# Tuning a nanobody against an Actinomyces metallo-endopeptidase

The surface covered by this nanobody lay on an ImmA/IrrE family metallo-endopeptidase from Actinomyces, where strands bearing hydrophobic side chains met loops and neighbouring helices. All structures and outcomes here came from computational prediction rather than measurement, and real binding may differ.

Target sequence: MRPTMDALLDNAAEQGILVHWVTRMPAGLRGAYHLATRMILLREGMPDRLAVPTLMHELEHARRGDDGHQGGAVEAHINRAVACRLVTPESYRRAEVAVGPHPGALAVELDVARWVVAAYQDMLRVR

Starting binder: EVQLQASGGGFVQPGGSLRLSCAASGYTGDIYLIGWFRQAPGKEREFVSAIYLFSPPPTYYADSVKGRFTISRDNSKNTVYLQMNSLRAEDTATYYCAPGGFFADPRNPEDYDYWGQGTQVTVSS

In silico complex, binder last:
Amino acid sequence: MRPTMDALLDNAAEQGILVHWVTRMPAGLRGAYHLATRMILLREGMPDRLAVPTLMHELEHARRGDDGHQGGAVEAHINRAVACRLVTPESYRRAEVAVGPHPGALAVELDVARWVVAAYQDMLRVR
Amino acid sequence: EVQLQASGGGFVQPGGSLRLSCAASGYTGDIYLIGWFRQAPGKEREFVSAIYLFSPPPTYYADSVKGRFTISRDNSKNTVYLQMNSLRAEDTATYYCAPGGFFADPRNPEDYDYWGQGTQVTVSS
Repeated sequence: MRPTMDALLDNAAEQGILVHWVTRMPAGLRGAYHLATRMILLREGMPDRLAVPTLMHELEHARRGDDGHQGGAVEAHINRAVACRLVTPESYRRAEVAVGPHPGALAVELDVARWVVAAYQDMLRVR
Repeated sequence: EVQLQASGGGFVQPGGSLRLSCAASGYTGDIYLIGWFRQAPGKEREFVSAIYLFSPPPTYYADSVKGRFTISRDNSKNTVYLQMNSLRAEDTATYYCAPGGFFADPRNPEDYDYWGQGTQVTVSS
């Protein structure tokens, strides 16, 4: 069962993490985590299929205590973890049977952001 | 109250390297951006580099330093570093670091909150 925005926002609140919506983000980011204030910043105007995985990504930075000095593999690891929560093996299999393996078609079929499908496929290649 | 201390300056020959440090002490919760600027005598303070304190951290560089300077952050110390390689005589200046807010323009010195003491970098044969 996919988390809703409300459930994710409740989870943030339970951990003492502030979520702040902004009209624009530096560097074109969709979201960011600021360790010193324990704040997640999210760009306004994202549909839930993009906002949900973005918030999940930033909550993982918050859980890890990331301050921006972590290595490059961390982003890929977090993206795979988000993808595994949004896409199940069963739902992926059914979608692939229906529309083939291309990430764009799968994203539409699964109703997730394209990067979520890409991360799920990346996870399948990492044994 | 936050205090920023720039350090690590010195004398170096052209082609040499230095690493500057910008260490924060006190409350840092309002700092979202650290910028490096430099000022030679008789000139305006000019942008060098900046880093947002996010995960992951966006970074910015003046065109004149791209490829030679690298800005980075120490996750345990609220310290930002400026690694300066391939130094040139034109890099001679007093270097300052300053804190900025979330909406600051990283390249605009007027958007930074306050300025501490600088550290002198002198590149000369």

Residues are numbered sequentially along each chain, without an antibody numbering scheme. At the start, the binder's CDR1 lay against target His34, and its CDR3 against target Val22, Pro26 and Leu41. CDR2 stretched from target Pro26 across Tyr33 to Glu75, while the framework met the target's Asp67 loop. Each step was compared with the reference, meaning the best design up to that point.

## 1. Thr28Ile and Phe102Leu

Once Thr28Ile and Phe102Leu were introduced, the predicted interaction with the target strengthened. In CDR1, Thr28 had only grazed target Ala36, whereas Ile28 rested against it. In CDR3, Leu102 kept the contacts with target Pro26 and Leu41, though not Val22 in this model. Binder Phe103 also reached target Arg24, while binder Pro58 left target Leu29.

Aliphatic side chains plausibly suited both nonpolar spots, but neither replacement was tested alone. The pair became the reference.

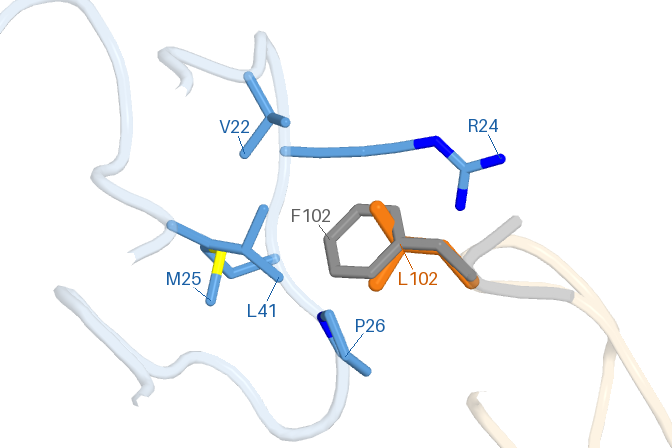
Phe102Leu near target Val22, Arg24, Pro26 and Leu41, with the old side chain in gray, the new one in orange and target residues in blue. Only one of the repeated predictions is pictured each time, with dashes for its possible hydrogen bonds; some don't hold up in repeat predictions, and the text doesn't count them.

## 2. Ser55His

The Ser55His variant was predicted to bind about as tightly as the reference. In CDR2, Ser55 had paired its backbone with that of target Tyr33, touched target His61 and Asp66, and hydrogen-bonded to the backbone of Asp66 and Gly68. His55 kept the Tyr33 and Gly68 bonds and added others to target His61, Gln70 and Glu75, but lost Asp66. Binder Pro56 shifted from target Glu75 to Leu29 and Ala32.

New hydrogen bonds must pay for the water they displace, so gains and losses may have cancelled. Ser55 stayed.

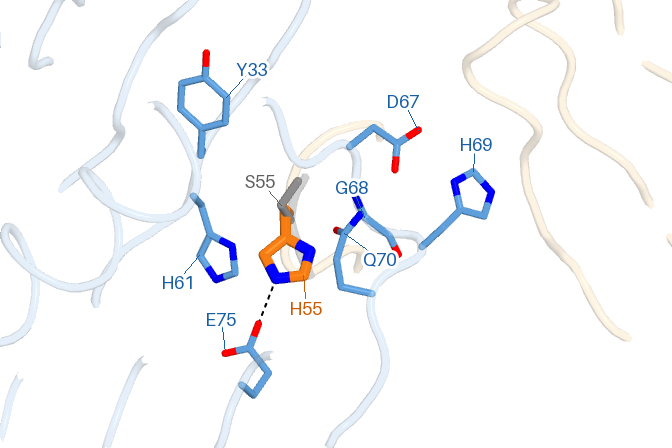
Ser55His among target Tyr33, His61, Gly68, Gln70 and Glu75.

## 3. Ser55Arg

Ser55Arg was judged likely to be detrimental to binding, relative to the reference. The binder adopted a different pose, in which Arg55 had left target Tyr33, His61 and Asp66. It instead lay against target Trp21, paired backbones with it and formed a salt bridge with target Glu44.

The long, charged side chain probably fitted poorly into the original site, and an attractive contact elsewhere did not compensate. It was discarded.

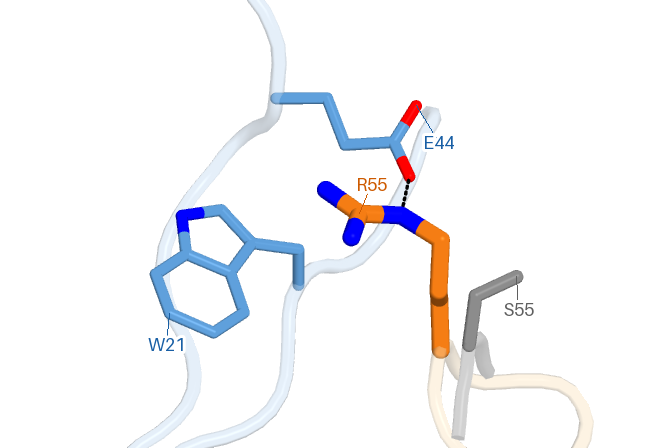
Ser55Arg near target Trp21 and Glu44, with the old binder laid onto the new pose.

## 4. Phe54Tyr

Predicted binding strength for Phe54Tyr was far lower than for the reference. Phe54, in CDR2, had nestled among target Pro26, Ala32, His34 and Leu41. With tyrosine there, the binder could not be placed reliably.

The only addition was a hydroxyl group, which suggested that this largely nonpolar hollow lacked either room or a hydrogen-bond partner for it. Phe54 was retained.

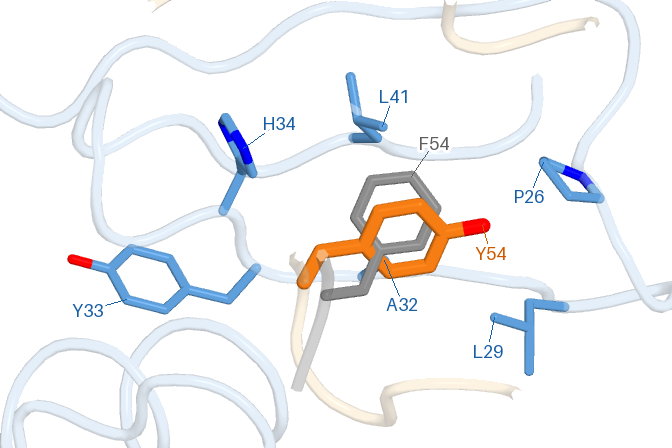
Phe54Tyr beside target Pro26, Ala32, His34 and Leu41.

## 5. Pro56Arg

Against the reference, Pro56Arg gave stronger predicted binding. Pro56 had simply leaned on target Glu75, whereas Arg56 kept that contact and added a salt bridge. Binder Ser55 exchanged its bonds to target Asp66 and Gly68 for a backbone bond to Gln70, and settled against Tyr33. Binder Pro58 regained target Leu29, while binder Tyr32 lost target Met39.

Charge pairing was the likeliest source of the gain, although removing proline may also have freed the loop. Arg56 was carried forward.

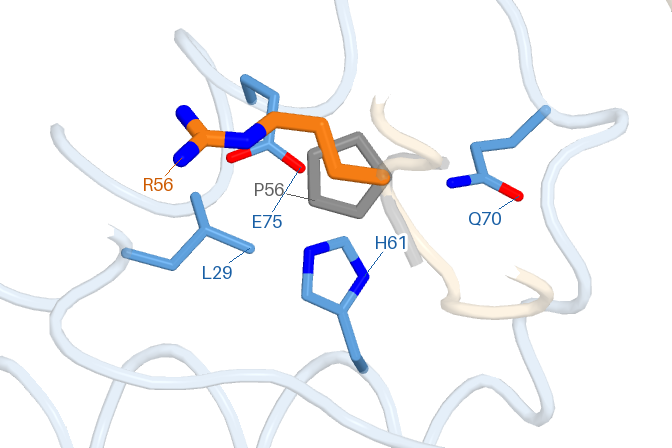
Pro56Arg near target His61, Gln70 and Glu75.

## 6. Ile31Leu and Tyr52Lys

With Ile31Leu and Tyr52Lys, predicted binding suffered severely. Binder Ile31 had hydrogen-bonded through its backbone to target His34, and binder Tyr52 had covered target Pro26. The variant yielded no trustworthy complex.

Aromatic rings stack well on proline, so lysine was the more obvious suspect, but an effect of Leu31 on CDR1 could not be excluded. Both were dropped.

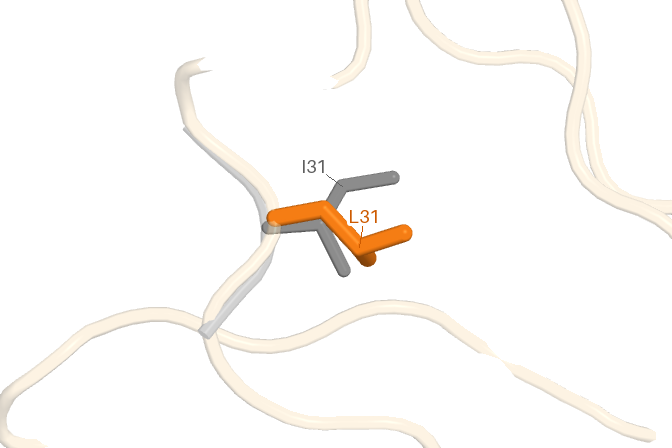
Ile31Leu, with the variant laid onto the earlier design's pose and no target residue close enough to be drawn.

## 7. Ser55Val and Pro58Leu

Once Ser55Val and Pro58Leu were in place, the modelled interaction strengthened. Val55 preserved the backbone bonds to target Tyr33 and Gln70 and extended its contacts to target Leu35 and Asp67. Further along CDR2, Leu58 touched target Pro26 and Ala27, where Pro58 had touched Ala27 and Leu29. Binder Tyr32 reached target Leu41, and framework Asn75 took over from Arg73 in bonding to the backbone of target Asp67.

Better nonpolar packing at either position could have explained the gain. Both replacements entered the reference.

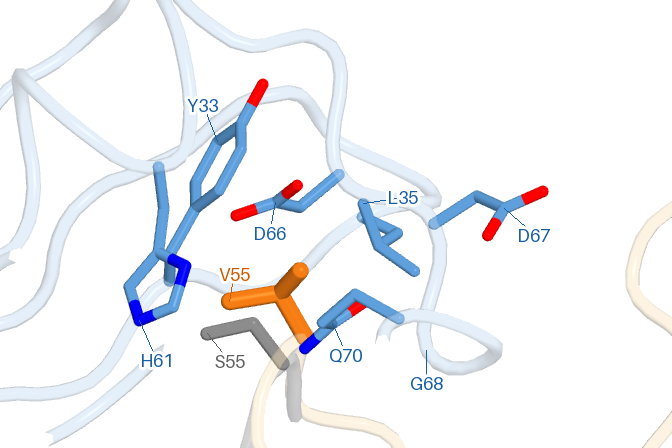
Ser55Val among target Tyr33, Leu35, His61, Asp66, Asp67 and Gln70.

## 8. Gly29Tyr and Leu58Trp

The variant carrying Gly29Tyr and Leu58Trp was predicted to bind far less tightly than the reference. Binder Gly29 had merely skirted target His34, Ala36 and Thr37. Tyr29 pressed against the last two, but binder Ile28 lost its hold on Ala36. Trp58 met target Leu29 in place of Pro26 and Ala27.

The bulky rings appeared to displace useful contacts, and losing glycine may have strained CDR1. Neither was kept.

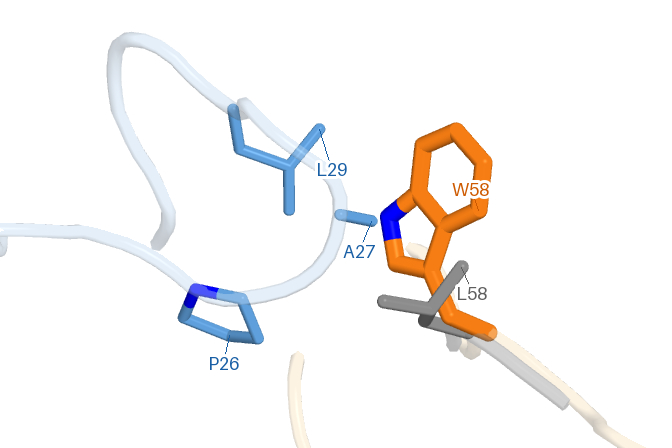
Leu58Trp near target Pro26, Ala27 and Leu29.

## 9. Ala104Val

Ala104Val was expected to be detrimental to binding compared with the reference. Neither side chain at this CDR3 position made lasting contact with the target, so the contacts did not explain the loss. An indirect effect on loop shape was possible. Ala104 stayed.

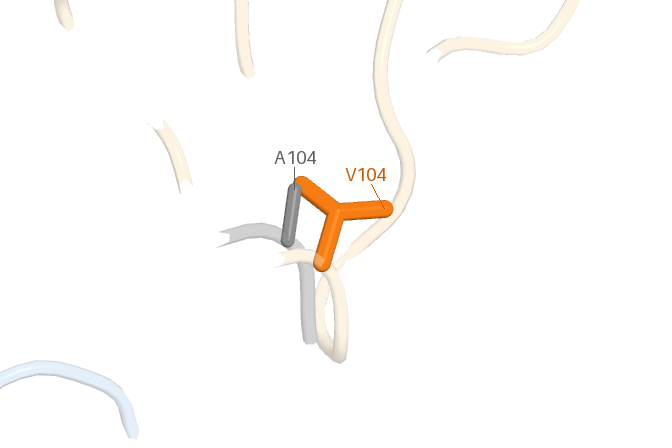
Ala104Val, with no target residue close enough to be drawn.

## 10. Tyr32Arg, Val55Ala, Leu58Ala and Leu102Asp

For Tyr32Arg, Val55Ala, Leu58Ala and Leu102Asp together, computed binding strength fell far below the reference, and no dependable pose emerged. Binder Tyr32 had rested on target His34 and Leu41, and binder Leu102 on target Val22, Pro26 and Leu41. Both became charged. The alanines shortened side chains that had reached target Tyr33 and His61 (Val55) and target Pro26 and Ala27 (Leu58).

Nonpolar packing was presumably lost across all three loops, with no single replacement identifiable as the cause. The reference stood.

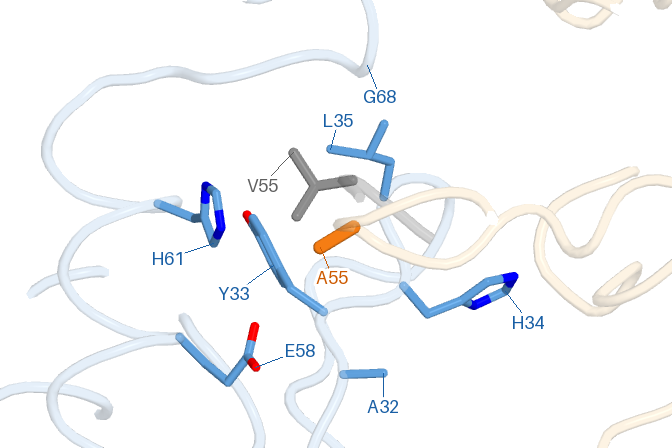
Val55Ala near target Tyr33, Leu35 and His61, with the variant laid onto the earlier design's pose.

## 11. Leu33Val, Ile34Val, Leu53Met and Phe103Gln

Set against the reference, Leu33Val, Ile34Val, Leu53Met and Phe103Gln together gave stronger predicted binding. Binder positions 33 and 34 had no persistent target contact before or after, and Met53, like Leu53, only brushed target Tyr33, His34 and Leu35. In CDR3, however, Phe103 had just lain against target Arg24, whereas Gln103 hydrogen-bonded to both its side chain and its backbone.

An amide can donate and accept hydrogen bonds, which made Gln103 a plausible contributor, though the others might have adjusted the loops from within. All four were carried forward.

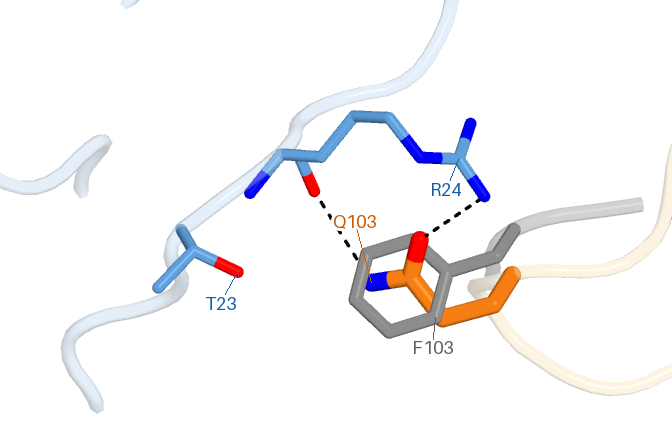
Phe103Gln beside target Thr23 and Arg24.

## 12. Gly29Ser, Tyr52Phe, Phe54Lys and Leu58Asp

Under Gly29Ser, Tyr52Phe, Phe54Lys and Leu58Asp, predicted binding deteriorated sharply, and the binder's placement became uncertain. Binder Tyr52, Phe54 and Leu58 had all converged on target Pro26, with Phe54 also meeting target Leu29, Ala32 and Leu41. Binder Gly29 had been at the fringe, near target Ala36.

Placing lysine and aspartate on this hydrophobic patch was probably costly, and the two milder replacements could not be judged separately. All were discarded.

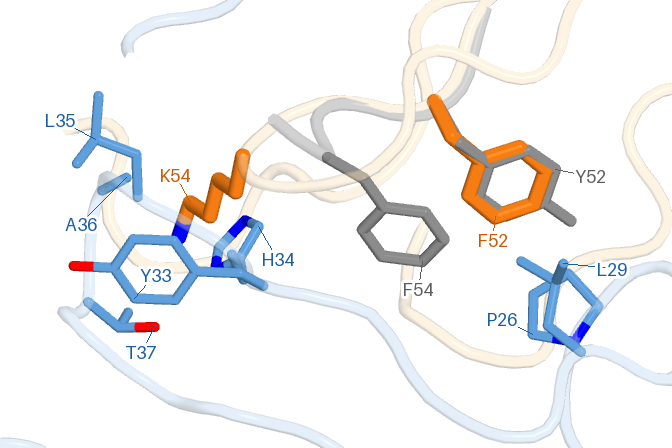
Phe54Lys and Tyr52Phe near target Pro26, Leu29, Tyr33 and His34, with the variant laid onto the earlier design's pose.

## 13. Ile28Thr, Met53Val, Arg56Pro and Gln103Phe

Once Ile28Thr, Met53Val, Arg56Pro and Gln103Phe were introduced, the predicted interaction weakened greatly. Thr28 drew back from target Ala36, Pro56 lacked the salt bridge to target Glu75, and Phe103 gave up the hydrogen bonds to target Arg24. Binder Val55 also lost its bond to target Gln70, while position 53 remained peripheral.

Three of these replacements restored starting residues, so the result supported the earlier changes as a group without ranking them. The reference was unchanged.

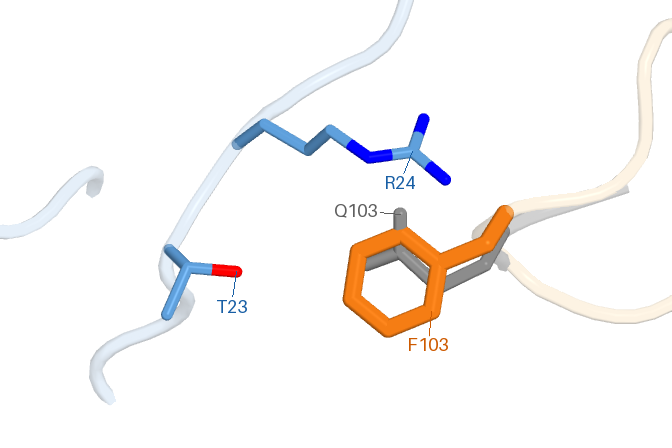
Gln103Phe beside target Thr23 and Arg24.

## 14. Ile28Met and Tyr52Arg

The Ile28Met and Tyr52Arg variant was predicted to bind much more weakly than the reference. Binder Ile28 had sat on target Ala36 and binder Tyr52 on target Pro26, and their replacement left no credible docking arrangement.

As in step 6, a positive charge had replaced the ring at 52, again pointing to that position, though again with a second replacement present. Neither was adopted.

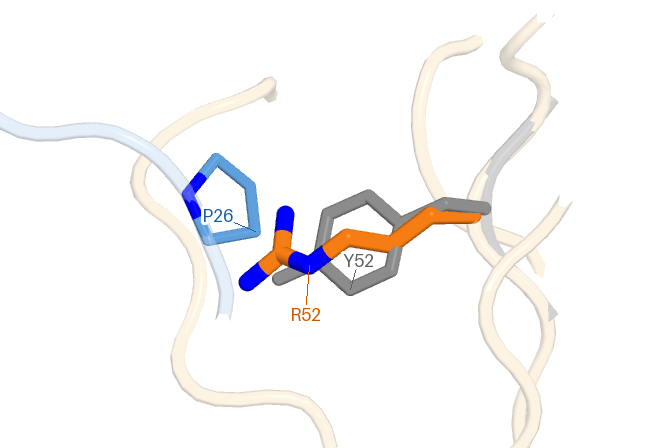
Tyr52Arg beside target Pro26, with the variant laid onto the earlier design's pose.

## 15. Val55Glu and Leu102Gly

Val55Glu with Leu102Gly was predicted to be highly detrimental relative to the reference, and the complex could not be modelled with confidence. Binder Val55 had lain against target Tyr33, His61 and Asp66, so glutamate would have brought negative charge close to an acidic loop. Glycine removed the side chain that had covered target Val22, Pro26 and Leu41.

Either could have been responsible, and both were set aside.

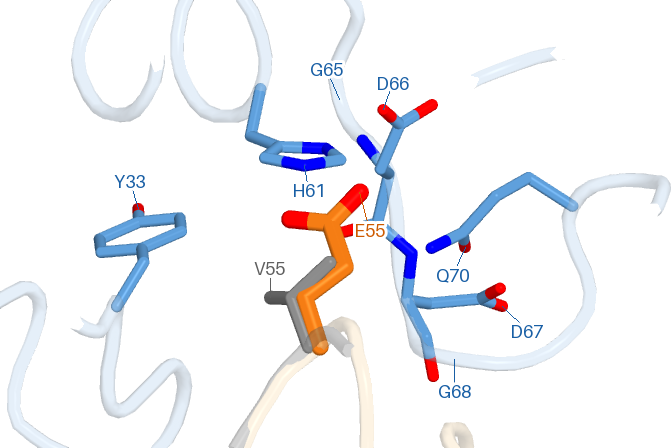
Val55Glu near target Tyr33, His61, Asp66 and Asp67, with the variant laid onto the earlier design's pose.

## 16. Ile28Val and Val55Ile

Predicted binding strength for Ile28Val with Val55Ile was about level with the reference. The shorter Val28 scarcely reached target Ala36. Ile55 kept the backbone bonds and added target Leu35 and Asp67, which Val55 no longer touched in the current reference. Binder Arg56 gained a salt bridge with target Glu58 and a bond to the backbone of target Gly31, while binder Gln103 lost its own backbone's bond to target Arg24.

Small gains and losses may have balanced, and the reference was kept.

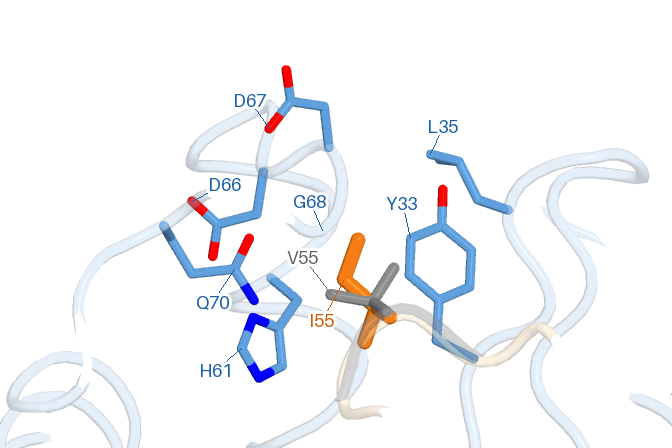
Val55Ile among target Tyr33, Leu35, His61, Asp66, Asp67 and Gln70.

## The resulting design

The best design was that of step 11, which combined Thr28Ile, Leu33Val, Ile34Val, Leu53Met, Ser55Val, Pro56Arg, Pro58Leu, Phe102Leu and Phe103Gln. Its interface was modelled with confidence, and it was predicted to bind far better than the starting binder.

Final binder: EVQLQASGGGFVQPGGSLRLSCAASGYIGDIYVVGWFRQAPGKEREFVSAIYMFVRPLTYYADSVKGRFTISRDNSKNTVYLQMNSLRAEDTATYYCAPGGLQADPRNPEDYDYWGQGTQVTVSS

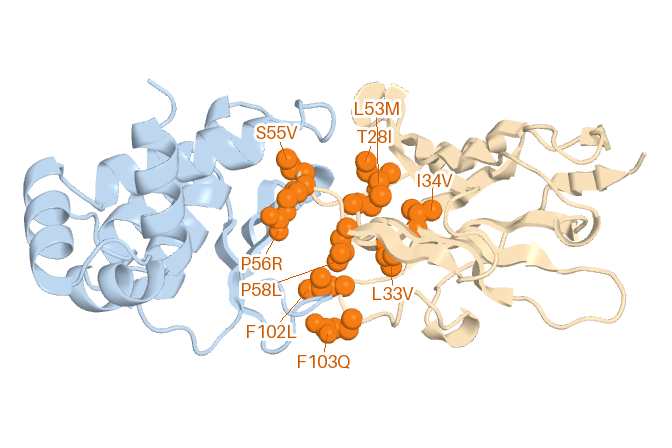
The whole final complex, with the target in pale blue, the binder in pale orange and the side chains that differ from the start as orange spheres.

## What this target wants from a binder

The predictions favored a nonpolar cover over target Pro26 and Leu41, supplied by binder Tyr32, Tyr52, Phe54, Leu58 and Leu102, with Ile28 on target Ala36. The evidence was most direct for Phe54, where even an added hydroxyl was poorly tolerated. At binder position 55 they favored a compact, uncharged residue such as valine or isoleucine, with its backbone paired to target Tyr33.

Around this core, they favored polar groups with specific partners: binder Arg56 for target Glu75 and, less cleanly isolated, binder Gln103 for target Arg24. The backbone of binder Ile31 held target His34, and framework Asp74 and Asn75 met target His69 and Asp67.

The predictions disfavored variants that put charges on the nonpolar patch or at binder position 55, stripped away the leucine side chains, or combined bulky rings at 29 and 58, although most of this evidence came from grouped replacements. They also favored alanine over valine at binder position 104, even though it made no lasting contact with the target.